Side-chain changes in a minibinder against a YqcC-like protein

The target is a YqcC-like domain-containing protein from Gammaproteobacteria.

Target sequence: MSTKHQQLPLLLNALTTALRASNLWQIEQPSTSALASRQPFCIDTLSFAQWLQFIFIEKMQEMLKKNLALPTQISLCPMAEEAFKEKGNTAAELINVIADIDELLSGKREQHLYVR

Starting binder sequence: NLSPEKKVRVRLRLLDEKGNVLKEKTFEAKVPEGIKEFATVVSYMLADGEAADKLDRFEQSLLISSLLQAVKEGKGKKVILNGVTFEAEVEEL

Backbone model:
């Protein structure tokens, strides 16, 4: 039994919910060219929220479905804190869920804002 | 809240499996402002050679996230992913 494989689906659902609650979940998919960016995080074509919705969640769900090894080198919370700083408290749950995912996968939690 | 701007000097090293330095880049950055510049430097260092064949764009993103955390903390870090090793040395200015 893998704790990561049991818990990650719950955290990905929480991430989806938190993105919607923060008004960061969008209905329209970005263009195919935007999604195919060769830059890390698609940083030239996507917001960090779009990268979470259309790249990160999709990749993690694919890895779970295929029973692939999950990443152990990940620390998204610092990026989330920078990306969502203008949202203030509206993004608090979103920041916490991202930190939960970091902690589940890497064993480390680097969070400075809205610490539970 | 976070200290909005901490000025650091970062030395990045890309290492092979034997520990030889394949590429090295030193730059100054304000954290967290320099995310795009940091991602660009790491992407450039990975653009050619054996490392580019071992990490896809998603894996590069996760590697960058781990290195950025080290820069934000002002501490050195070594990240190994799929046989690719990046070392960051960080000096607060």
């Amino acid at each position: 039994m893998s704790t990561k494989h049991q818990q990650l689906p719950l955290l990905l659902n929480a991430l989806t919910t938190a993105l919607r609650a923060s008004n960061l979940w969008q209905i329209e998919q970005p263009s195919t060219s935007a999604l195919a960016s060769r830059q890390p995080f698609c940083i030239d074509t996507l917001s960090f929220a779009q990268w979470l919705q259309f790249i990160f969640i999709e990749k993690m769900q694919e890895m779970l479905k295929k029973n692939l090894a999950l990443p152990t080198q990940i620390s998204l919370c610092p990026m989330a804190e920078e990306a969502f700083k203008e949202k203030g408290n509206t993004a608090a749950e979103l920041i916490n869920v991202i930190a939960d995912i970091d902690e589940l996968l890497s064993g480390k939690r680097e969070q400075h804002l809205y610490v539970r | 809240n976070l200290s909005p701007e901490k000025k650091v000097r970062v030395r990045l090293r890309l290492l092979d499996e034997k520990g030889n330095v394949l590429k090295e880049k030193t730059f100054e950055a304000k954290v967290p402002e320099g995310i795009k510049e940091f991602a660009t430097v790491v992407s450039y260092m990975l653009a050619d050679g054996e490392a580019a064949d071992k990490l896809d764009r998603f894996e590069q993103s996760l590697l960058i996230s781990s290195l950025l955390q080290a820069v934000k903390e002002g501490k050195g870090k070594k990240v190994i992913l799929n046989g690719v090793t990046f070392e960051a040395e960080v000096e607060e200015l």

None of these binders was made or tested, and every structure and binding effect described here is a computed prediction.

The first step, L2M, made predicted binding no different. In a loop near the binder's N-terminus, L2 had rested against target H112, whereas the methionine only grazed target K85. Losing that contact cost nothing evident, which suggests it mattered little. The starting design was retained.

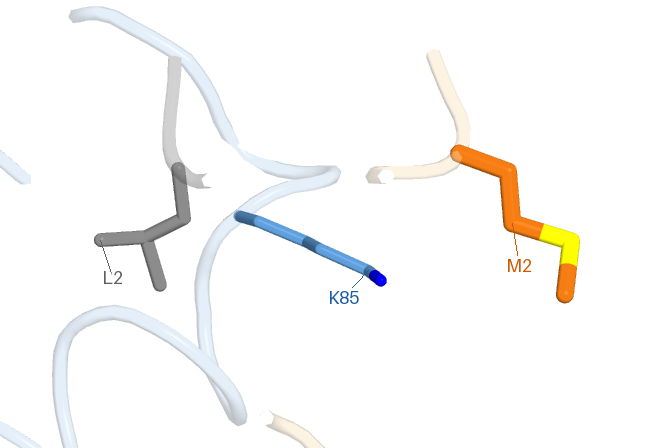
L2M near target K85, with the old binder laid onto the new pose; in the close-ups the old side chain is gray, the new one orange and target residues blue. Each close-up shows one of several predicted models, with close polar atoms joined by dashes; only those that persist from model to model count as bonds in the text.

With Q69R, in the binder's third helix, modelled binding appeared unaffected. The glutamine had lain against target S75 and E110. The arginine kept S75, lost E110 and brought its positive charge near target K108, so it found no acidic partner. The change was not kept.

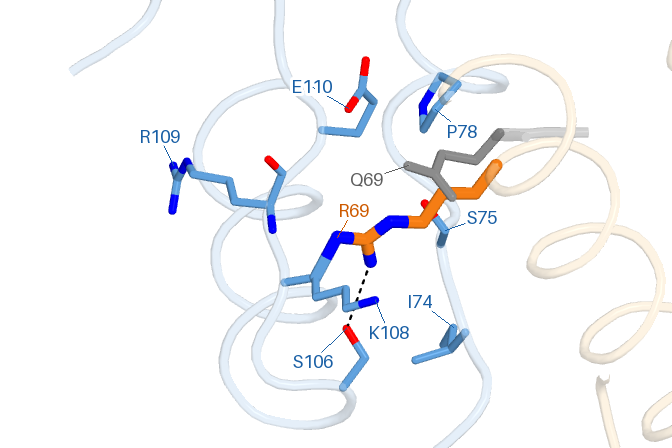
Q69R with target S75, P78, K108 and E110.

The V79F mutant preserved predicted binding. From the binder's third strand, valine and phenylalanine both leaned on target Q73. The larger ring reached no further partner, and valine stayed.

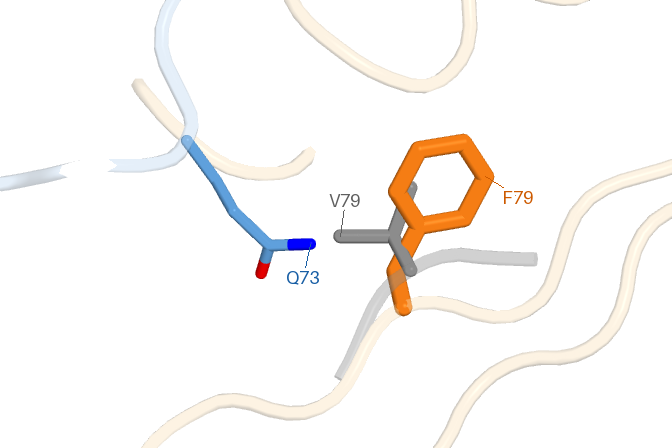
V79F beside target Q73.

Predicted binding after L62F was better than that of the starting design. This third-helix leucine had touched target P71 and I74; the phenylalanine contacted I74 and L76, while binder F58 moved from target F56 and M60 toward I55. The aromatic ring probably filled this hydrophobic patch more fully. This became the best design so far.

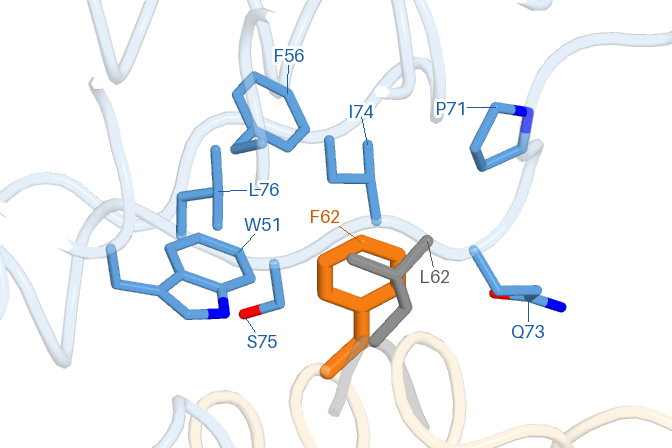
L62F among target W51, F56, P71, I74 and L76.

S43G, in the binder's first helix, favored binding in the model. The serine had sat against target P40, which the glycine scarcely reached. No new contact explains the gain, although removing a hydroxyl beside a nonpolar proline ring may have eased the fit. S43G was carried forward with L62F.

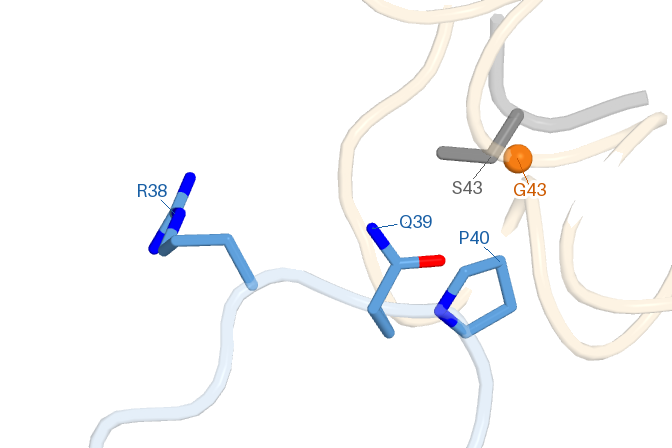
S43G beside target R38, Q39 and P40.

S65G made predicted binding much weaker. In the middle of the binder's third helix, the serine had nestled against target F41 and S75 and hydrogen-bonded to the backbone of S75 and M79. Glycine lost those bonds and only brushed the surface, and the salt bridge from binder K72 to target E82 also disappeared. In this setting the serine seemed to anchor the helix, and it was retained.

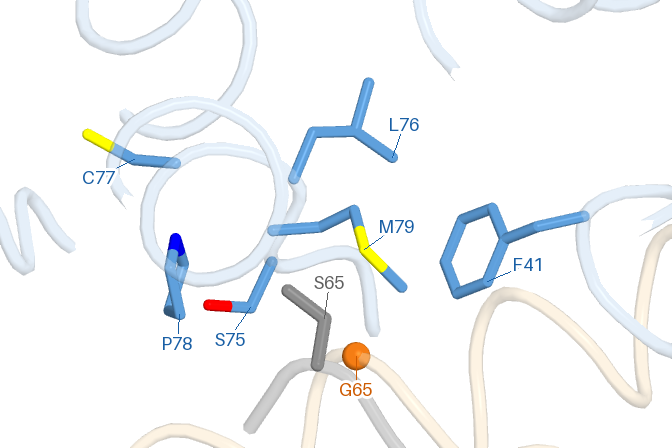
S65G with target F41, S75, P78 and M79.

When T40V, F58E and F62L were introduced together, modelled binding appeared greatly diminished, and no reliable pose emerged. Binder T40, in the first helix, had been marginal to the interface, but F58 had lain against target W51, I55 and K59, and F62 against P71, I74 and L76. Putting a carboxylate into that largely hydrophobic area while undoing the earlier gain at 62 is a plausible cause, though the changes cannot be separated. All were discarded.

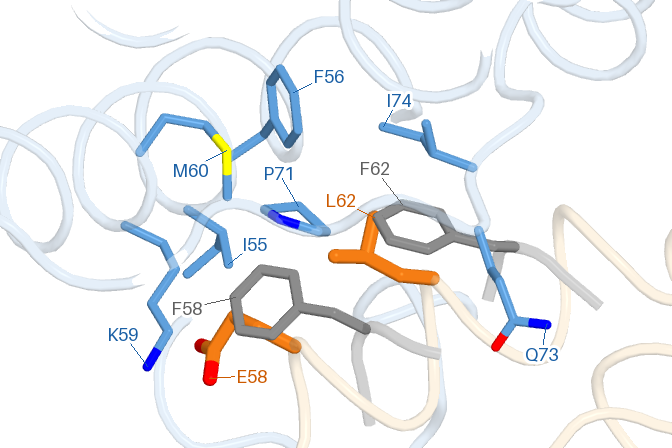
F62L and F58E with target I55, F56, K59, P71 and I74.

The mutant carrying I35K, Q60W and L68F showed sharply diminished predicted binding and was dropped. In the binder's first helix, K35 touched target M79 as well as E82, the isoleucine's partner, but formed no salt bridge. In the third helix, W60 found no lasting contact where glutamine had skimmed target P40, and F68 kept the leucine's partners, target P78, M79 and E82. Binder S65 lost its hydrogen bond to the target M79 backbone, so the bulkier residues may have disturbed the seating of the helix.

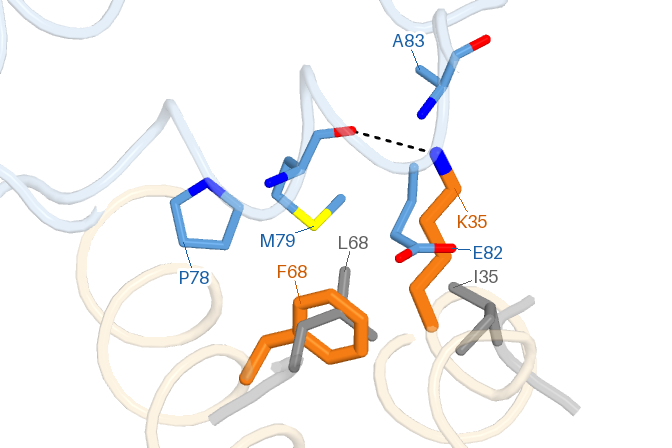
L68F and I35K with target P78, M79, E82 and A83.

After I35V, F58A and Q69E, predicted binding was far worse than that of the best design so far, and the pose shifted. Binder V35 left target E82 and hardly reached M79. A58 kept target K59 but gave up W51 and I55. E69, replacing a glutamine that now rested on target H112, formed a salt bridge with target K108 but also approached the like-charged E110. Loss of the aromatic ring is a likely contributor, though it was not isolated. The set was rejected.

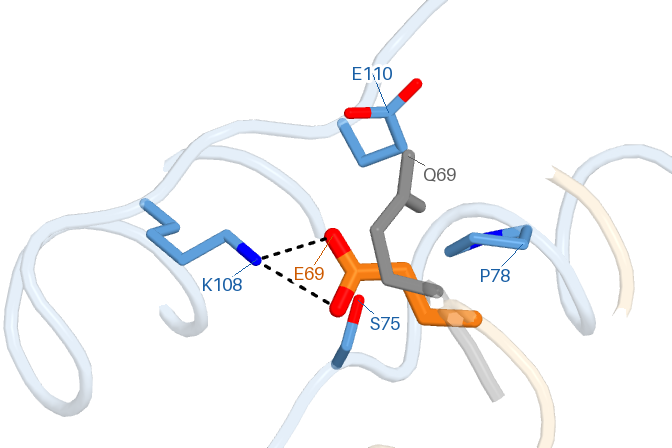
Q69E with target S75, P78, K108 and E110, the old binder laid onto the new pose.

I35P on its own strongly disfavored modelled binding and was not kept. The proline retained the isoleucine's contact with target E82 and added M79, so the local contacts do not explain the loss. Further away, binder F58 slipped off target I55, S61 off P40 and S65 off S75, suggesting that the third helix had settled differently.

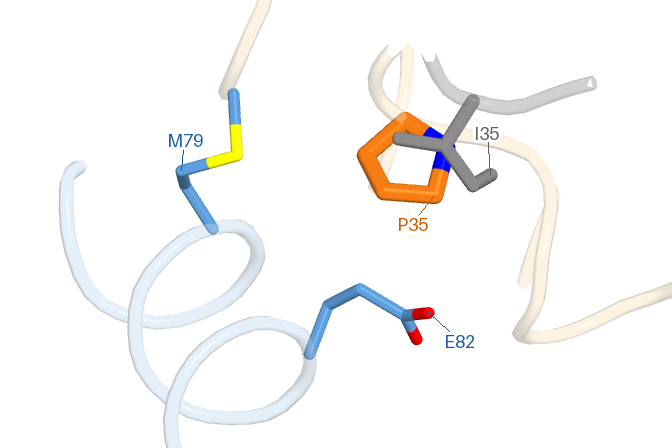
I35P beside target M79 and E82.

S65A made predicted binding much weaker. Alanine cannot supply the serine's side-chain hydrogen bonds to the target backbone, and it made only glancing contact with target F41, S75 and L76. Binder F58 also lost target W51. As with glycine, removing the hydroxyl with nothing else changed seemed costly, and serine stayed.

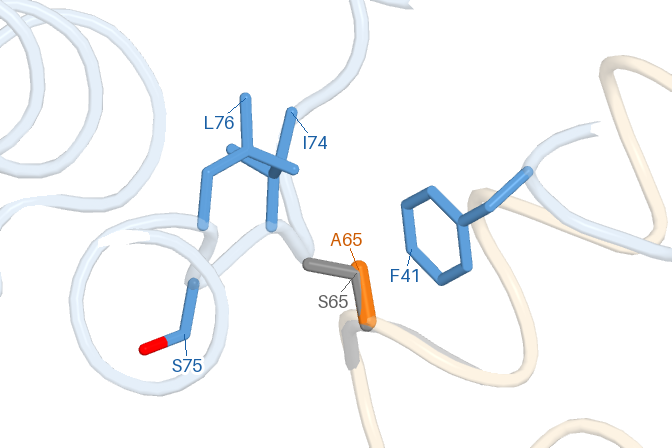
S65A with target F41, I74, S75 and L76, the old binder laid onto the new pose.

In the presence of L68F alone, modelled binding appeared diminished. The leucine had covered target P78, M79 and E82, but the ring touched only E82. Binder Q69 lost target H112, and binder K72 its salt bridge to E82. Although the ring had kept more contacts in the earlier combination, neither design improved, so leucine probably suits this helical surface better. It was retained.

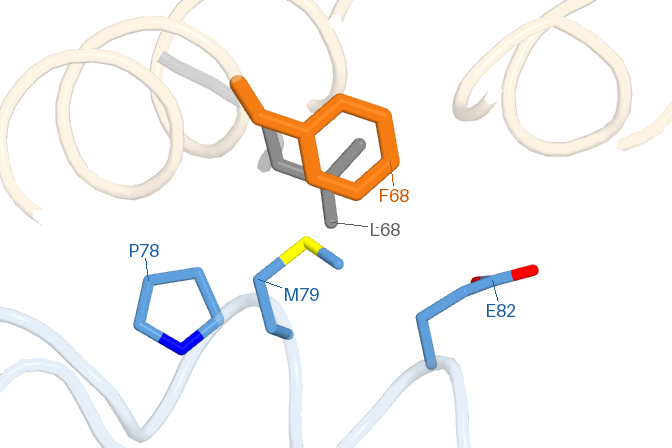
L68F against target P78, M79 and E82.

The N82S mutant had greatly diminished predicted binding and was set aside. This asparagine, in a binder loop, had only just reached target Q73, and the serine had no persistent partner. The pose shifted, with binder R57 losing its hydrogen bond to the backbone of target S37 and binder F58 leaving I55. So faint a contact hardly explains the effect; the asparagine may instead help shape its own loop.

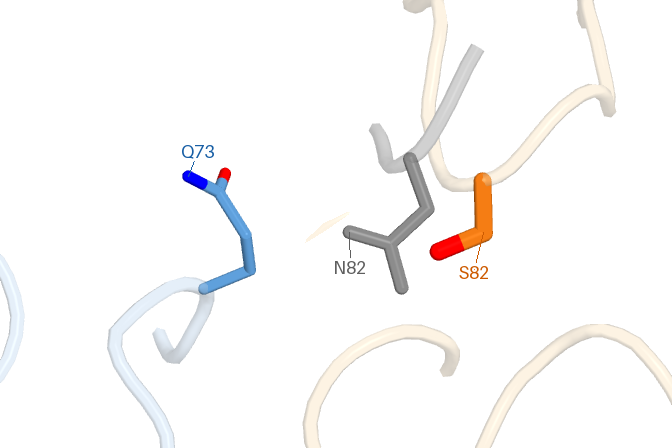
N82S near target Q73.

Predicted binding after F38G, Q69R and F86M was far worse than that of the best design so far. Locally R69 looked attractive: it kept target H112, added P78, formed a salt bridge with E81 and hydrogen-bonded to H112 and the E110 backbone. Binder positions 38, in the first helix, and 86, in the fourth strand, had no stable target contact before or after. Since Q69R had been neutral in the starting design, I suspect that losing the two phenylalanines disturbed the binder's own packing. None of these changes was kept.

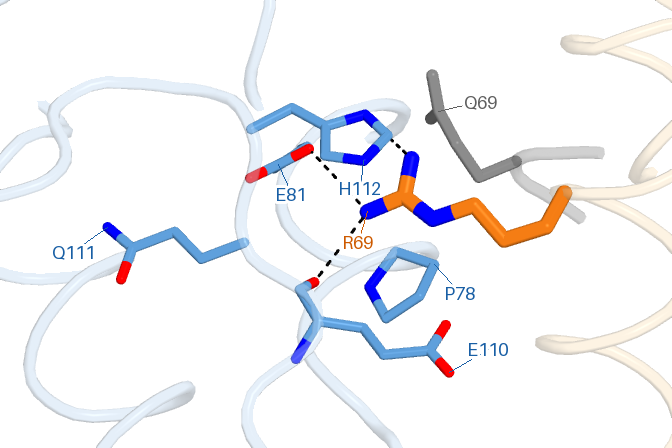
Q69R with target P78, E81, E110 and H112.

R57D, F58D and F62M, all in the binder's third helix, together strongly disfavored modelled binding and left no trustworthy pose. R57 had hydrogen-bonded to the target S37 backbone and lain against I55. The changes replaced it and both aromatic rings, placing carboxylates where the target had offered mostly nonpolar surface. That is a likely mismatch, though no one change can be blamed, and the set was discarded.

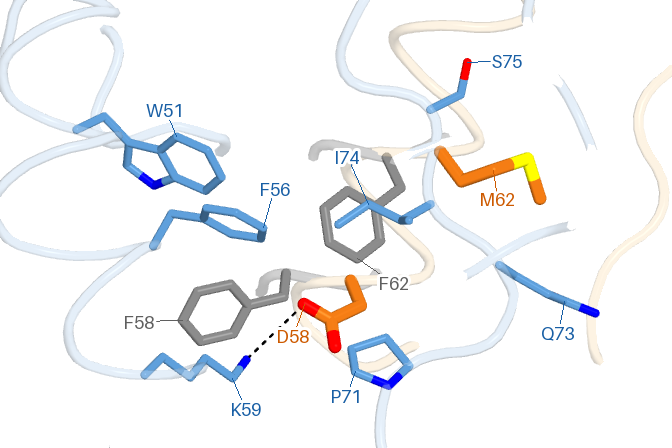
F62M and F58D with target W51, F56, K59, P71 and I74.

R57P made predicted binding weaker. Proline rested against target R38 and removed the arginine's like-charge encounter with it, but gave up the S37 backbone hydrogen bond and the I55 contact. Binder F58 also left target I55. Those interactions apparently outweighed any repulsion, and proline may also have strained the helix. Arginine stayed.

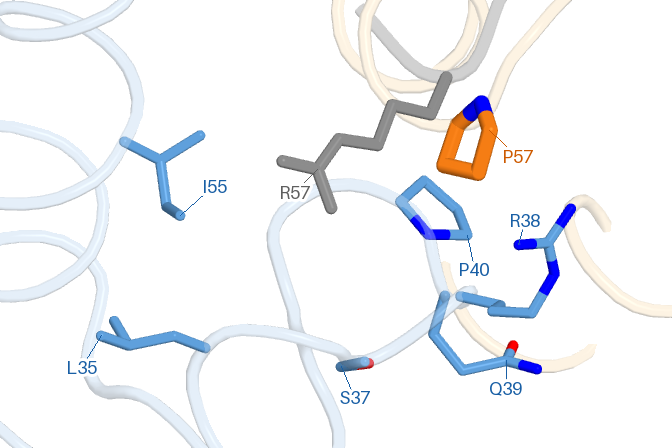
R57P with target L35, S37, R38, P40 and I55.

With I35P, I64F and S65G together, modelled binding appeared enhanced. Binder P35 touched target I43, M79 and E82, where isoleucine had touched only E82. In the third helix, F64 spread over target P40 and F41, where isoleucine had reached only P40. G65 lost the serine hydroxyl, but its backbone hydrogen-bonded to target S75, as did that of binder S66, and binder I80 gained a backbone hydrogen bond to target Q73. I35P and S65G had each been very unfavorable alone, so their effects depended on context. Perhaps the new ring and the glycine let the helix settle closer to the target, but I64F was never tried alone and cannot take sole credit. All three changes were kept.

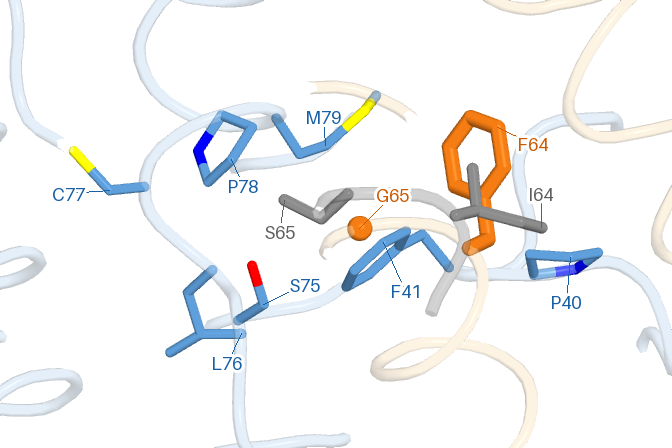
S65G and I64F with target P40, F41, S75, P78 and M79.

That design was the best of the run. It carried I35P, S43G, L62F, I64F and S65G, had a confidently modelled interface, and was predicted to bind far better than the starting design.

Final binder sequence: NLSPEKKVRVRLRLLDEKGNVLKEKTFEAKVPEGPKEFATVVGYMLADGEAADKLDRFEQSFLFGSLLQAVKEGKGKKVILNGVTFEAEVEEL

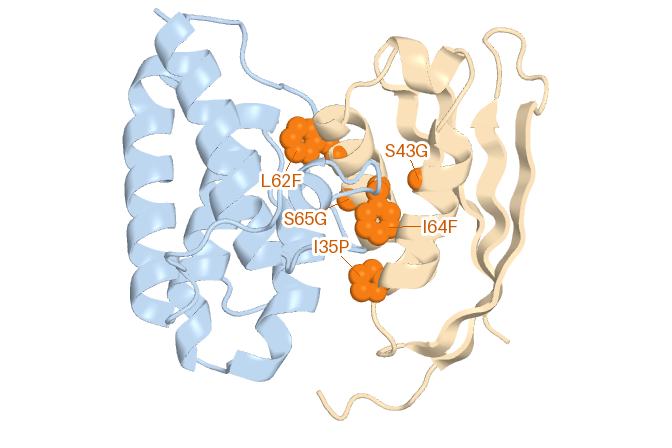
The whole final complex, with the target pale blue, the binder pale orange and the side chains that differ from the start as orange spheres.

For this target, the predictions favor an interface carried by the binder's third helix, with aromatic side chains at 58, against target W51, I55 and K59, and at 62, against F56, P71, I74 and L76. They favor arginine at binder 57 to reach the target backbone around S37, leucine at 68 over target P78 and M79, and glycine at 43 opposite target P40. Binder 65 did well either as a hydrogen-bonding serine or as glycine accompanied by P35 and by F64 on target P40 and F41. Polar residues lined the edge of the final model, with binder Q69 and E73 bonding to target H112, binder K72 pairing with E82 and binder K77 with E110, though extra polar contacts did not guarantee a gain.

The predictions argue against proline at binder 57, phenylalanine at 68, serine at 82, and making I35P, S65G or S65A alone. Less certainly, because the changes came in combinations, they also disfavor small or acidic residues at 58 and the loss of the binder's F38 and F86, which lie outside the interface.